# Reading a minibinder interface on an EFTu/EF1A C-terminal domain

The surface covered by this binder is a patch of strands and loops, where exposed isoleucine and leucine side chains lie near an arginine and backbone groups available for hydrogen bonding. It belongs to a translation elongation factor EFTu/EF1A C-terminal domain-containing protein from Bacteroidota.

Target sequence: MVNDLIIIKASLSMKKTEDGGRKSGFLSGYRPSHVFEMPTDLSNLKTYIGDIQFEGQELFYPGETKIVTVRFLRHPAIEKHIRVGQKWFINEGAITLGTGEILEVLT

Starting minibinder, 85 residues: DKKERKKFLSRIAEAFKGAKSIRDVSFEAEARLAQFLNDHPELRRIFWKRVNALSPKLSAAIAGGSFEGYSMAAIAAAVEELLKQ

All structures and mutation effects here are inferred from computer predictions of the interface, not measured. Each candidate is made from the working design, the best so far, and compared with it. Only improvements are carried forward. Residues belong to the binder unless identified as the target's.

## Helix 2 and the residues before it

F27, in helix 2, nestles among target L5, R31, I49, G50, D51, R71 and F72. Would F27P be expected to bind less well than the working design?

Result: Yes, far weaker binding is predicted, and the binder can no longer be placed reliably. Proline probably costs both the ring's broad contact and the regular backbone of the helix.

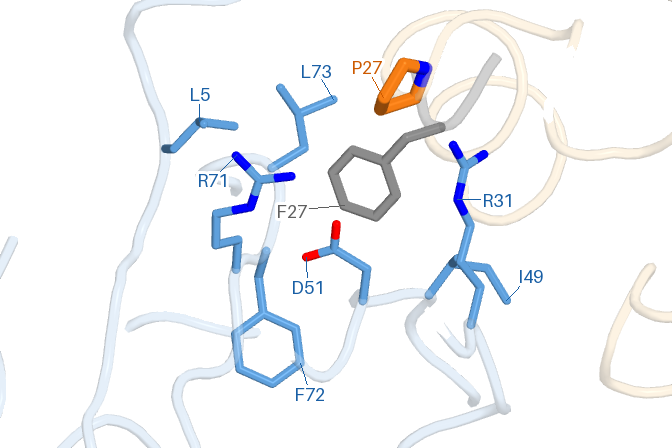
F27P with target L5, R31, I49, D51, R71, F72 and L73, showing the old side chain in gray, the new in orange and target residues in blue. Throughout, dashed lines are the polar contacts of just the one model drawn; a bond that most other predictions lack is treated as absent in the text.

Loop residue R23 only grazes target R31. Would R23E be a gain or a loss for binding?

Result: Neither, in the prediction, so R23 stays. Glutamate also just grazes the arginine, perhaps too loosely for the opposite charge to help, and some contacts made by A34, G65 and S66 disappear.

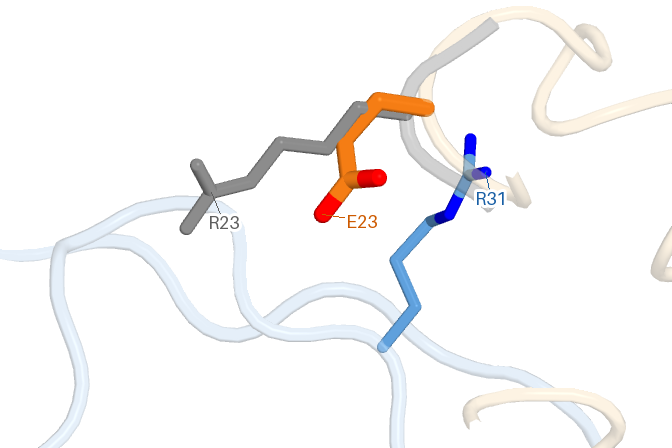
R23E beside target R31.

E30, in helix 2, lies against target R31 and I49, forming a salt bridge with the arginine. Would the E30T variant outcompete the working design for the target?

Result: Yes, it is predicted to, and E30T is carried forward. Threonine hardly reaches either residue. However, E68 now rests against target R31, and G64 gains a backbone hydrogen bond to target T47 while G65 loses one to target S33. A shorter side chain may let that loop settle better, outweighing the salt bridge.

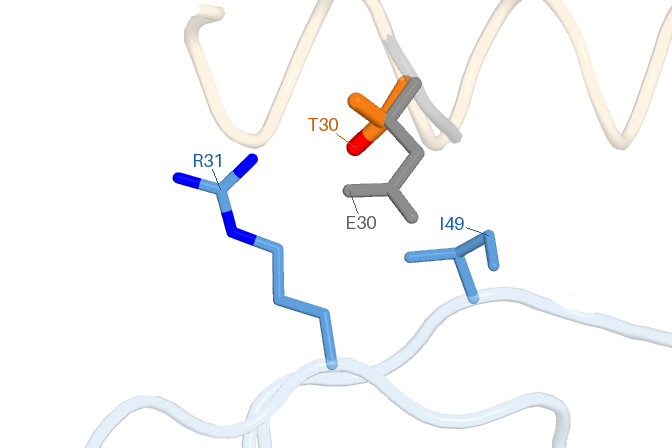
E30T with target R31 and I49.

K3, in helix 1, has no lasting contact with the target. What consequence does K3E have for binding?

Result: Essentially none is predicted, and K3 stays. Glutamate makes no lasting contact either, so the charge reversal is probably too remote to matter.

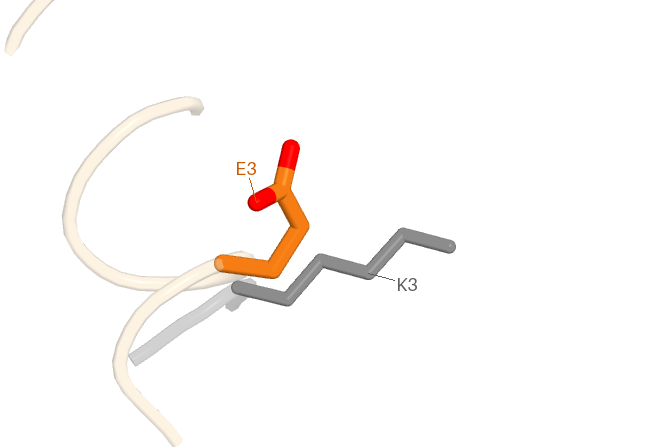
K3E, with no target residue near enough to draw.

In the loop before helix 2, I22 brushes target R31 and V25 makes a backbone hydrogen bond to it. What is the call on I22V + V25P: keep, cut or indifferent?

Result: Cut; predicted binding worsens greatly, and no dependable arrangement of the complex emerges. Proline may distort the backbone that holds the arginine, but its effect cannot be separated from that of I22V.

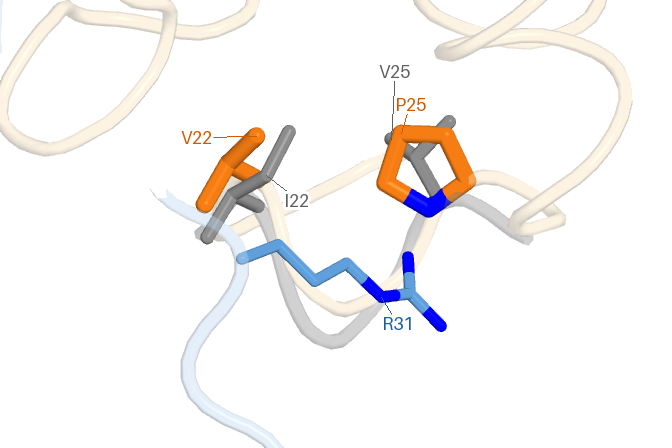
I22V + V25P near target R31.

## Helix 2 and the loops around the central strand

V25 bonds through its backbone to target R31, while N38 in helix 2 leans on target K46 and hydrogen-bonds to the backbone of target T47. Is V25Q + N38W expected to increase affinity?

Result: No; a large decrease is expected, with the binder's position left uncertain. Tryptophan may be too bulky where a small amide meets the target backbone, although V25Q could contribute.

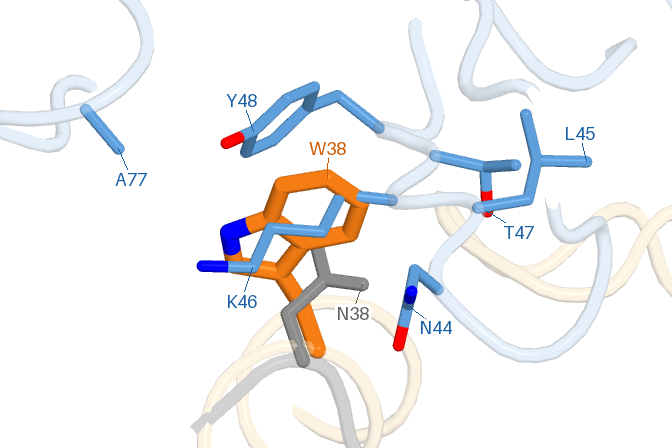
N38W, overlaid on the earlier design's pose, with target N44, L45, K46, T47, Y48 and A77.

T30 skims target R31 and I49, and N38 engages target K46 and T47. Would weaker binding be expected from T30I + N38D?

Result: Yes, much weaker binding is predicted. I30 settles against target I49, but D38 loses the hydrogen bond and scarcely reaches target K46. Unlike asparagine, aspartate has no side-chain donor for a backbone carbonyl, which could explain the loss, though neither mutation is tested alone.

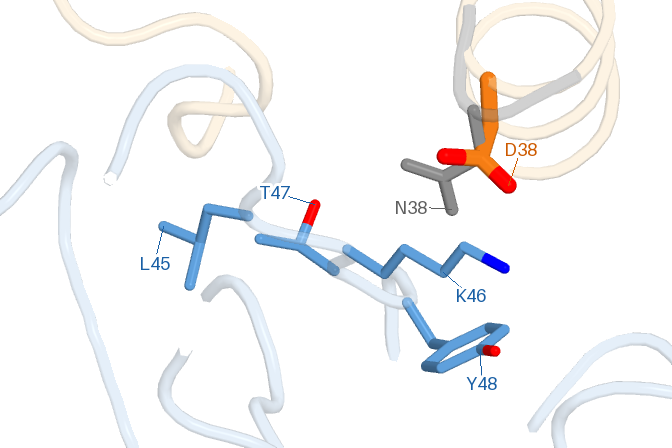
N38D with target L45, K46, T47 and Y48.

Loop residue E68 lies along target Y30 and R31 and hydrogen-bonds to the latter's backbone. Would E68F be a gain or a loss?

Result: A predicted loss. F68 makes only a glancing contact with target E92. G64 also loses its bond to target T47, and S66 its contact with target P32. The glutamate probably tethers this loop through a hydrogen bond that a phenyl ring cannot supply.

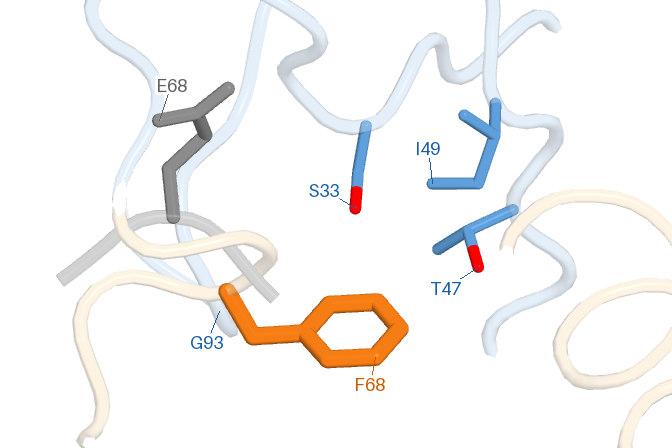
E68F, with the old binder overlaid on the new pose, near target S33, T47, I49 and G93.

A31, in helix 2, sits against target L73. Would the A31L variant outcompete the working design?

Result: No, it is predicted to lose by a wide margin, with no well-defined binding position. Alanine seems to fill a tight space, where leucine would push the helix away despite having a hydrophobic partner.

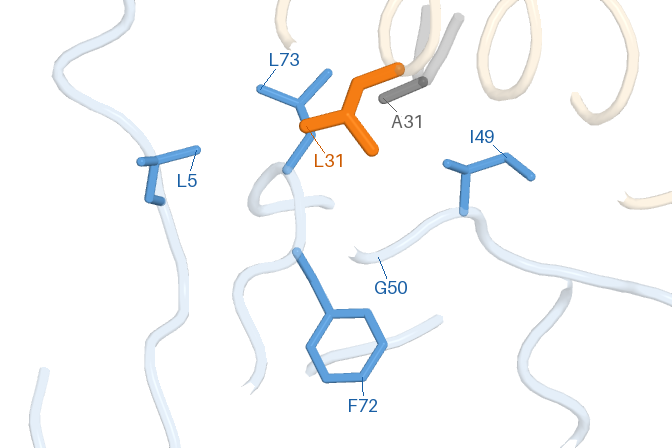
A31L with target L5, I49, G50, F72 and L73.

A34 in helix 2 contacts target I49, while loop residue A63 just reaches target L45. What does A34S + A63Y do to binding?

Result: Predicted binding becomes stronger, and both mutations join the working design. S34 still meets target I49, and Y63 spreads across target L42, S43 and L45. Covering those leucines with an aromatic ring is a plausible benefit, but this pair does not reveal each mutation's share.

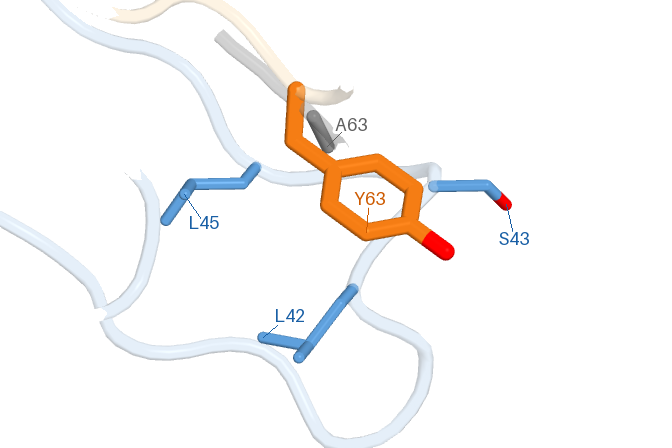
A63Y with target L42, S43 and L45.

R32, in helix 2, rests on target L73. What is the call on R32K: keep, cut or indifferent?

Result: Indifferent; computed binding is about flat, so R32 stays. Lysine makes the same contact, presumably because either side chain can offer the leucine a hydrocarbon stem.

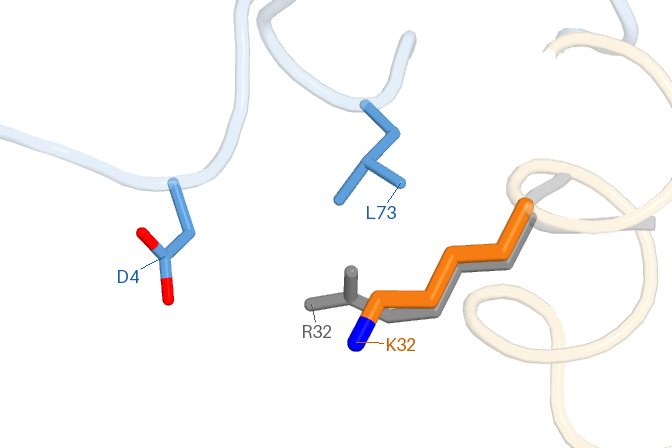
R32K with target D4 and L73.

F27 occupies its broad site around target I49, G50 and D51, while loop residue Y70 has no persistent target contact. Is F27V + Y70I expected to raise affinity?

Result: No; a steep drop is expected. V27 retains only target R31 and D51, and I70 stays out of contact. S26 and T30 gain hydrogen bonds to target R31 and E28 meets target L73, but S66 loses its bond to target E92. Valine probably underfills the ring's site, though Y70I might also disturb the binder itself.

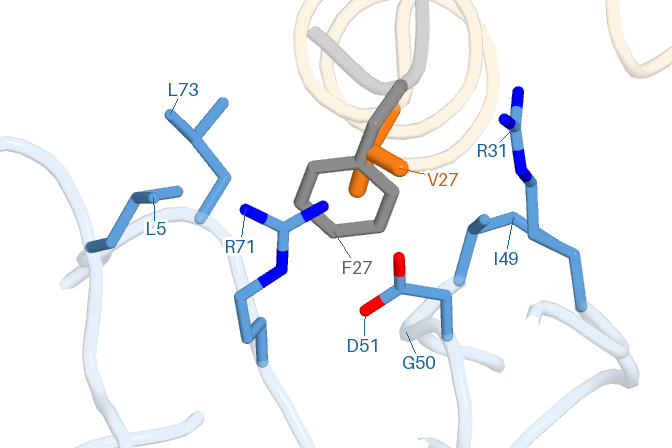
F27V with target L5, R31, I49, G50, D51, R71 and L73.

R23 holds its positive charge near that of target R31, and Y63 covers target L42, S43 and L45. Would R23E + Y63G be expected to bind less well?

Result: Yes, weaker binding is expected. E23 only brushes the arginine and G63 loses the tyrosine's contacts, although I62 now meets target A94. Since R23E alone is neutral in an earlier design, removing the ring is the likelier cause.

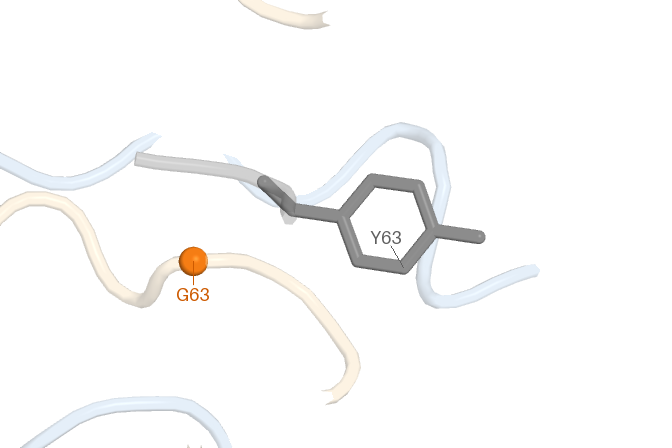
Y63G, with the old binder overlaid on the new pose and no target residue near enough to draw.

F27 fills its site on the target's strands, and E68 holds on to target Y30 and R31. Would F27S + E68I be a gain or a loss?

Result: A large predicted loss, leaving no trustworthy model of the complex. Serine lacks the aromatic bulk and isoleucine lacks a hydrogen-bonding side chain. Both may contribute, given the earlier results at these positions.

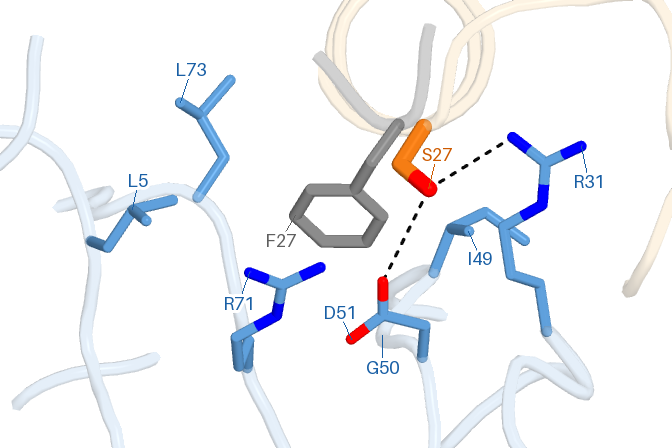
F27S with target L5, R31, I49, G50, D51, R71 and L73.

## The contact loops and the edge by target H75

Loop residue S66 fits against target P32 and S33, with a backbone hydrogen bond to the latter and another hydrogen bond to target E92. Would the S66I variant outcompete the working design?

Result: No, it is predicted to fall far behind. I66 loses both bonds and only skims target R31, P32 and S33, while Q35 switches its hydrogen bond from target L73 to target H75. A branched, nonpolar side chain probably cannot tuck into this small polar site.

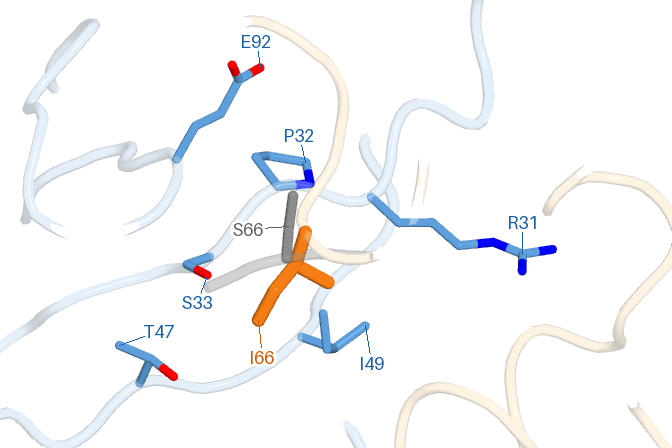
S66I with target R31, P32, S33, T47, I49 and E92.

Q35, in helix 2, hydrogen-bonds to the backbone of target L73 and touches target H75. What consequence does Q35H have for binding?

Result: Modelled binding strengthens, and Q35H is carried forward. H35 gives up the hydrogen bond but lies against target Y48, L73 and H75, and F67 regains contact with target I49. A flat ring may suit these aromatic and aliphatic neighbours better than a flexible amide does.

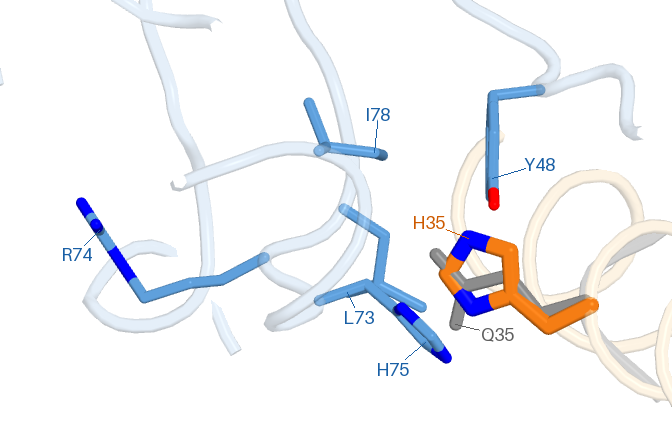
Q35H with target Y48, L73, R74, H75 and I78.

Loop residue F67 presses against target I49. What is the call on F67W: keep, cut or indifferent?

Result: Cut; predicted binding worsens sharply. W67 finds no stable contact, S34 leaves target I49, and I22 loses its backbone bond to target R31. New hydrogen bonds from T30 and G65 do not compensate. The larger ring probably does not fit beside the isoleucine.

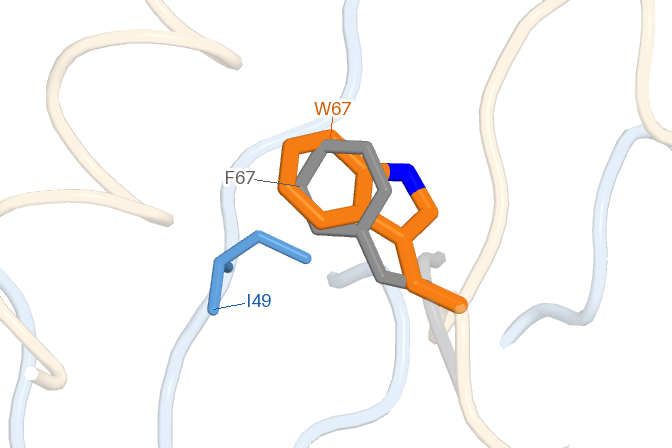
F67W beside target I49.

V25 makes a backbone hydrogen bond to target R31, as loop residue G64 does to target S33 and T47. Is V25Q + G64Y expected to increase affinity?

Result: No; a decrease is expected. Q25 preserves its bond, whereas Y64 trades the glycine's bonds for contact with target L42, L45 and A94. Among other shifts, Y63 loses target L42 and S34 loses target I49. Glycine may allow a close backbone approach that tyrosine prevents, though V25Q could share the blame.

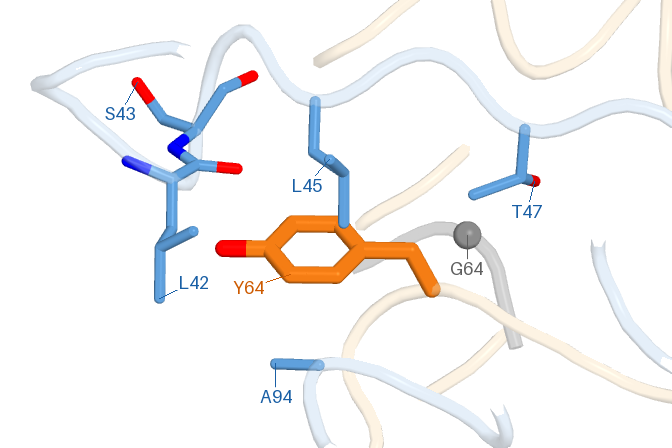
G64Y with target L42, S43, L45, T47 and A94.

R23 still sits near the like charge of target R31. Would R23W be expected to bind less well than the working design?

Result: Yes, weaker binding is predicted. W23 meets target G29 and T30 bonds to target R31, but I22 loses its bond to that arginine. S66 also loses its packing against target S33, and F67 against target I49. Since glutamate is tolerated here, the bulky ring is a likelier cause than the loss of positive charge.

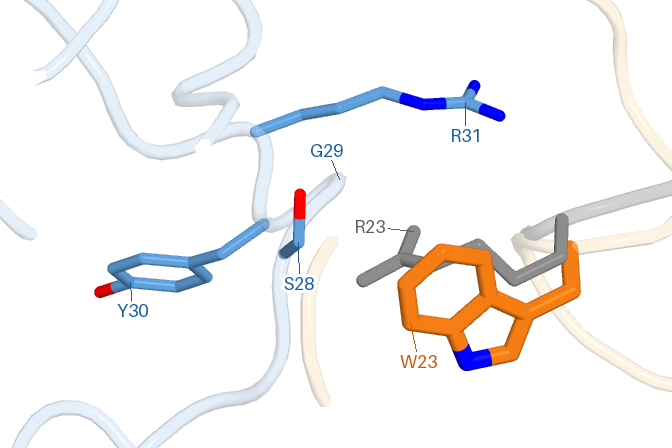
R23W with target S28, G29, Y30 and R31.

## The whole interface

The best design overall carries E30T + A34S + Q35H + A63Y. It is predicted to bind far better than the starting design, and its interface is modelled with confidence.

Final sequence: DKKERKKFLSRIAEAFKGAKSIRDVSFEATARLSHFLNDHPELRRIFWKRVNALSPKLSAAIYGGSFEGYSMAAIAAAVEELLKQ

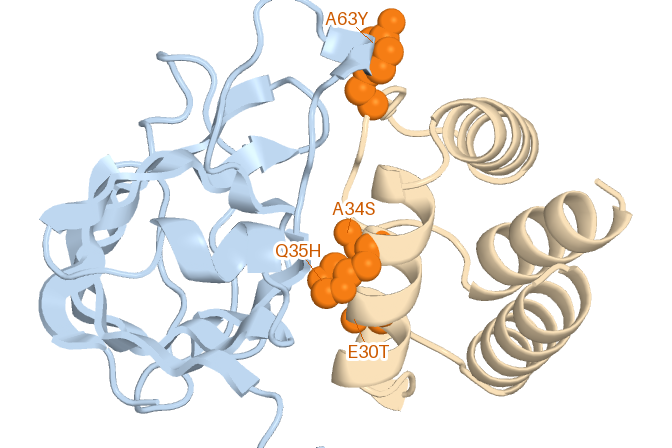
The final complex, with the target pale blue, the binder pale orange and side chains that differ from the start as orange spheres.

On helix 2, the predictions favor phenylalanine at 27 to fill the broad site on the target's strands, a small alanine at 31 against target L73, and histidine at 35 beside target Y48 and H75. Threonine is preferred to glutamate at 30, despite the lost salt bridge. Asparagine at 38 appears suited to the backbone of target T47, although that evidence comes from paired mutations.

In the loops, they favor tyrosine at 63 over target L42 and L45, probably glycine at 64, a small polar serine at 66, phenylalanine at 67 against target I49, and a hydrogen-bonding glutamate at 68. I22 and V25 hold target R31 through backbone hydrogen bonds, so loop shape probably matters there.

The predictions disfavor proline at 27, extra bulk at 31 or 67, tryptophan at 23, and hydrophobic replacements at 66 or 68, while charge reversals at 3 and 23 bring no gain. This target appears to reward rings added at the edges of the interface, provided the close packing and backbone hydrogen bonds at its center stay intact.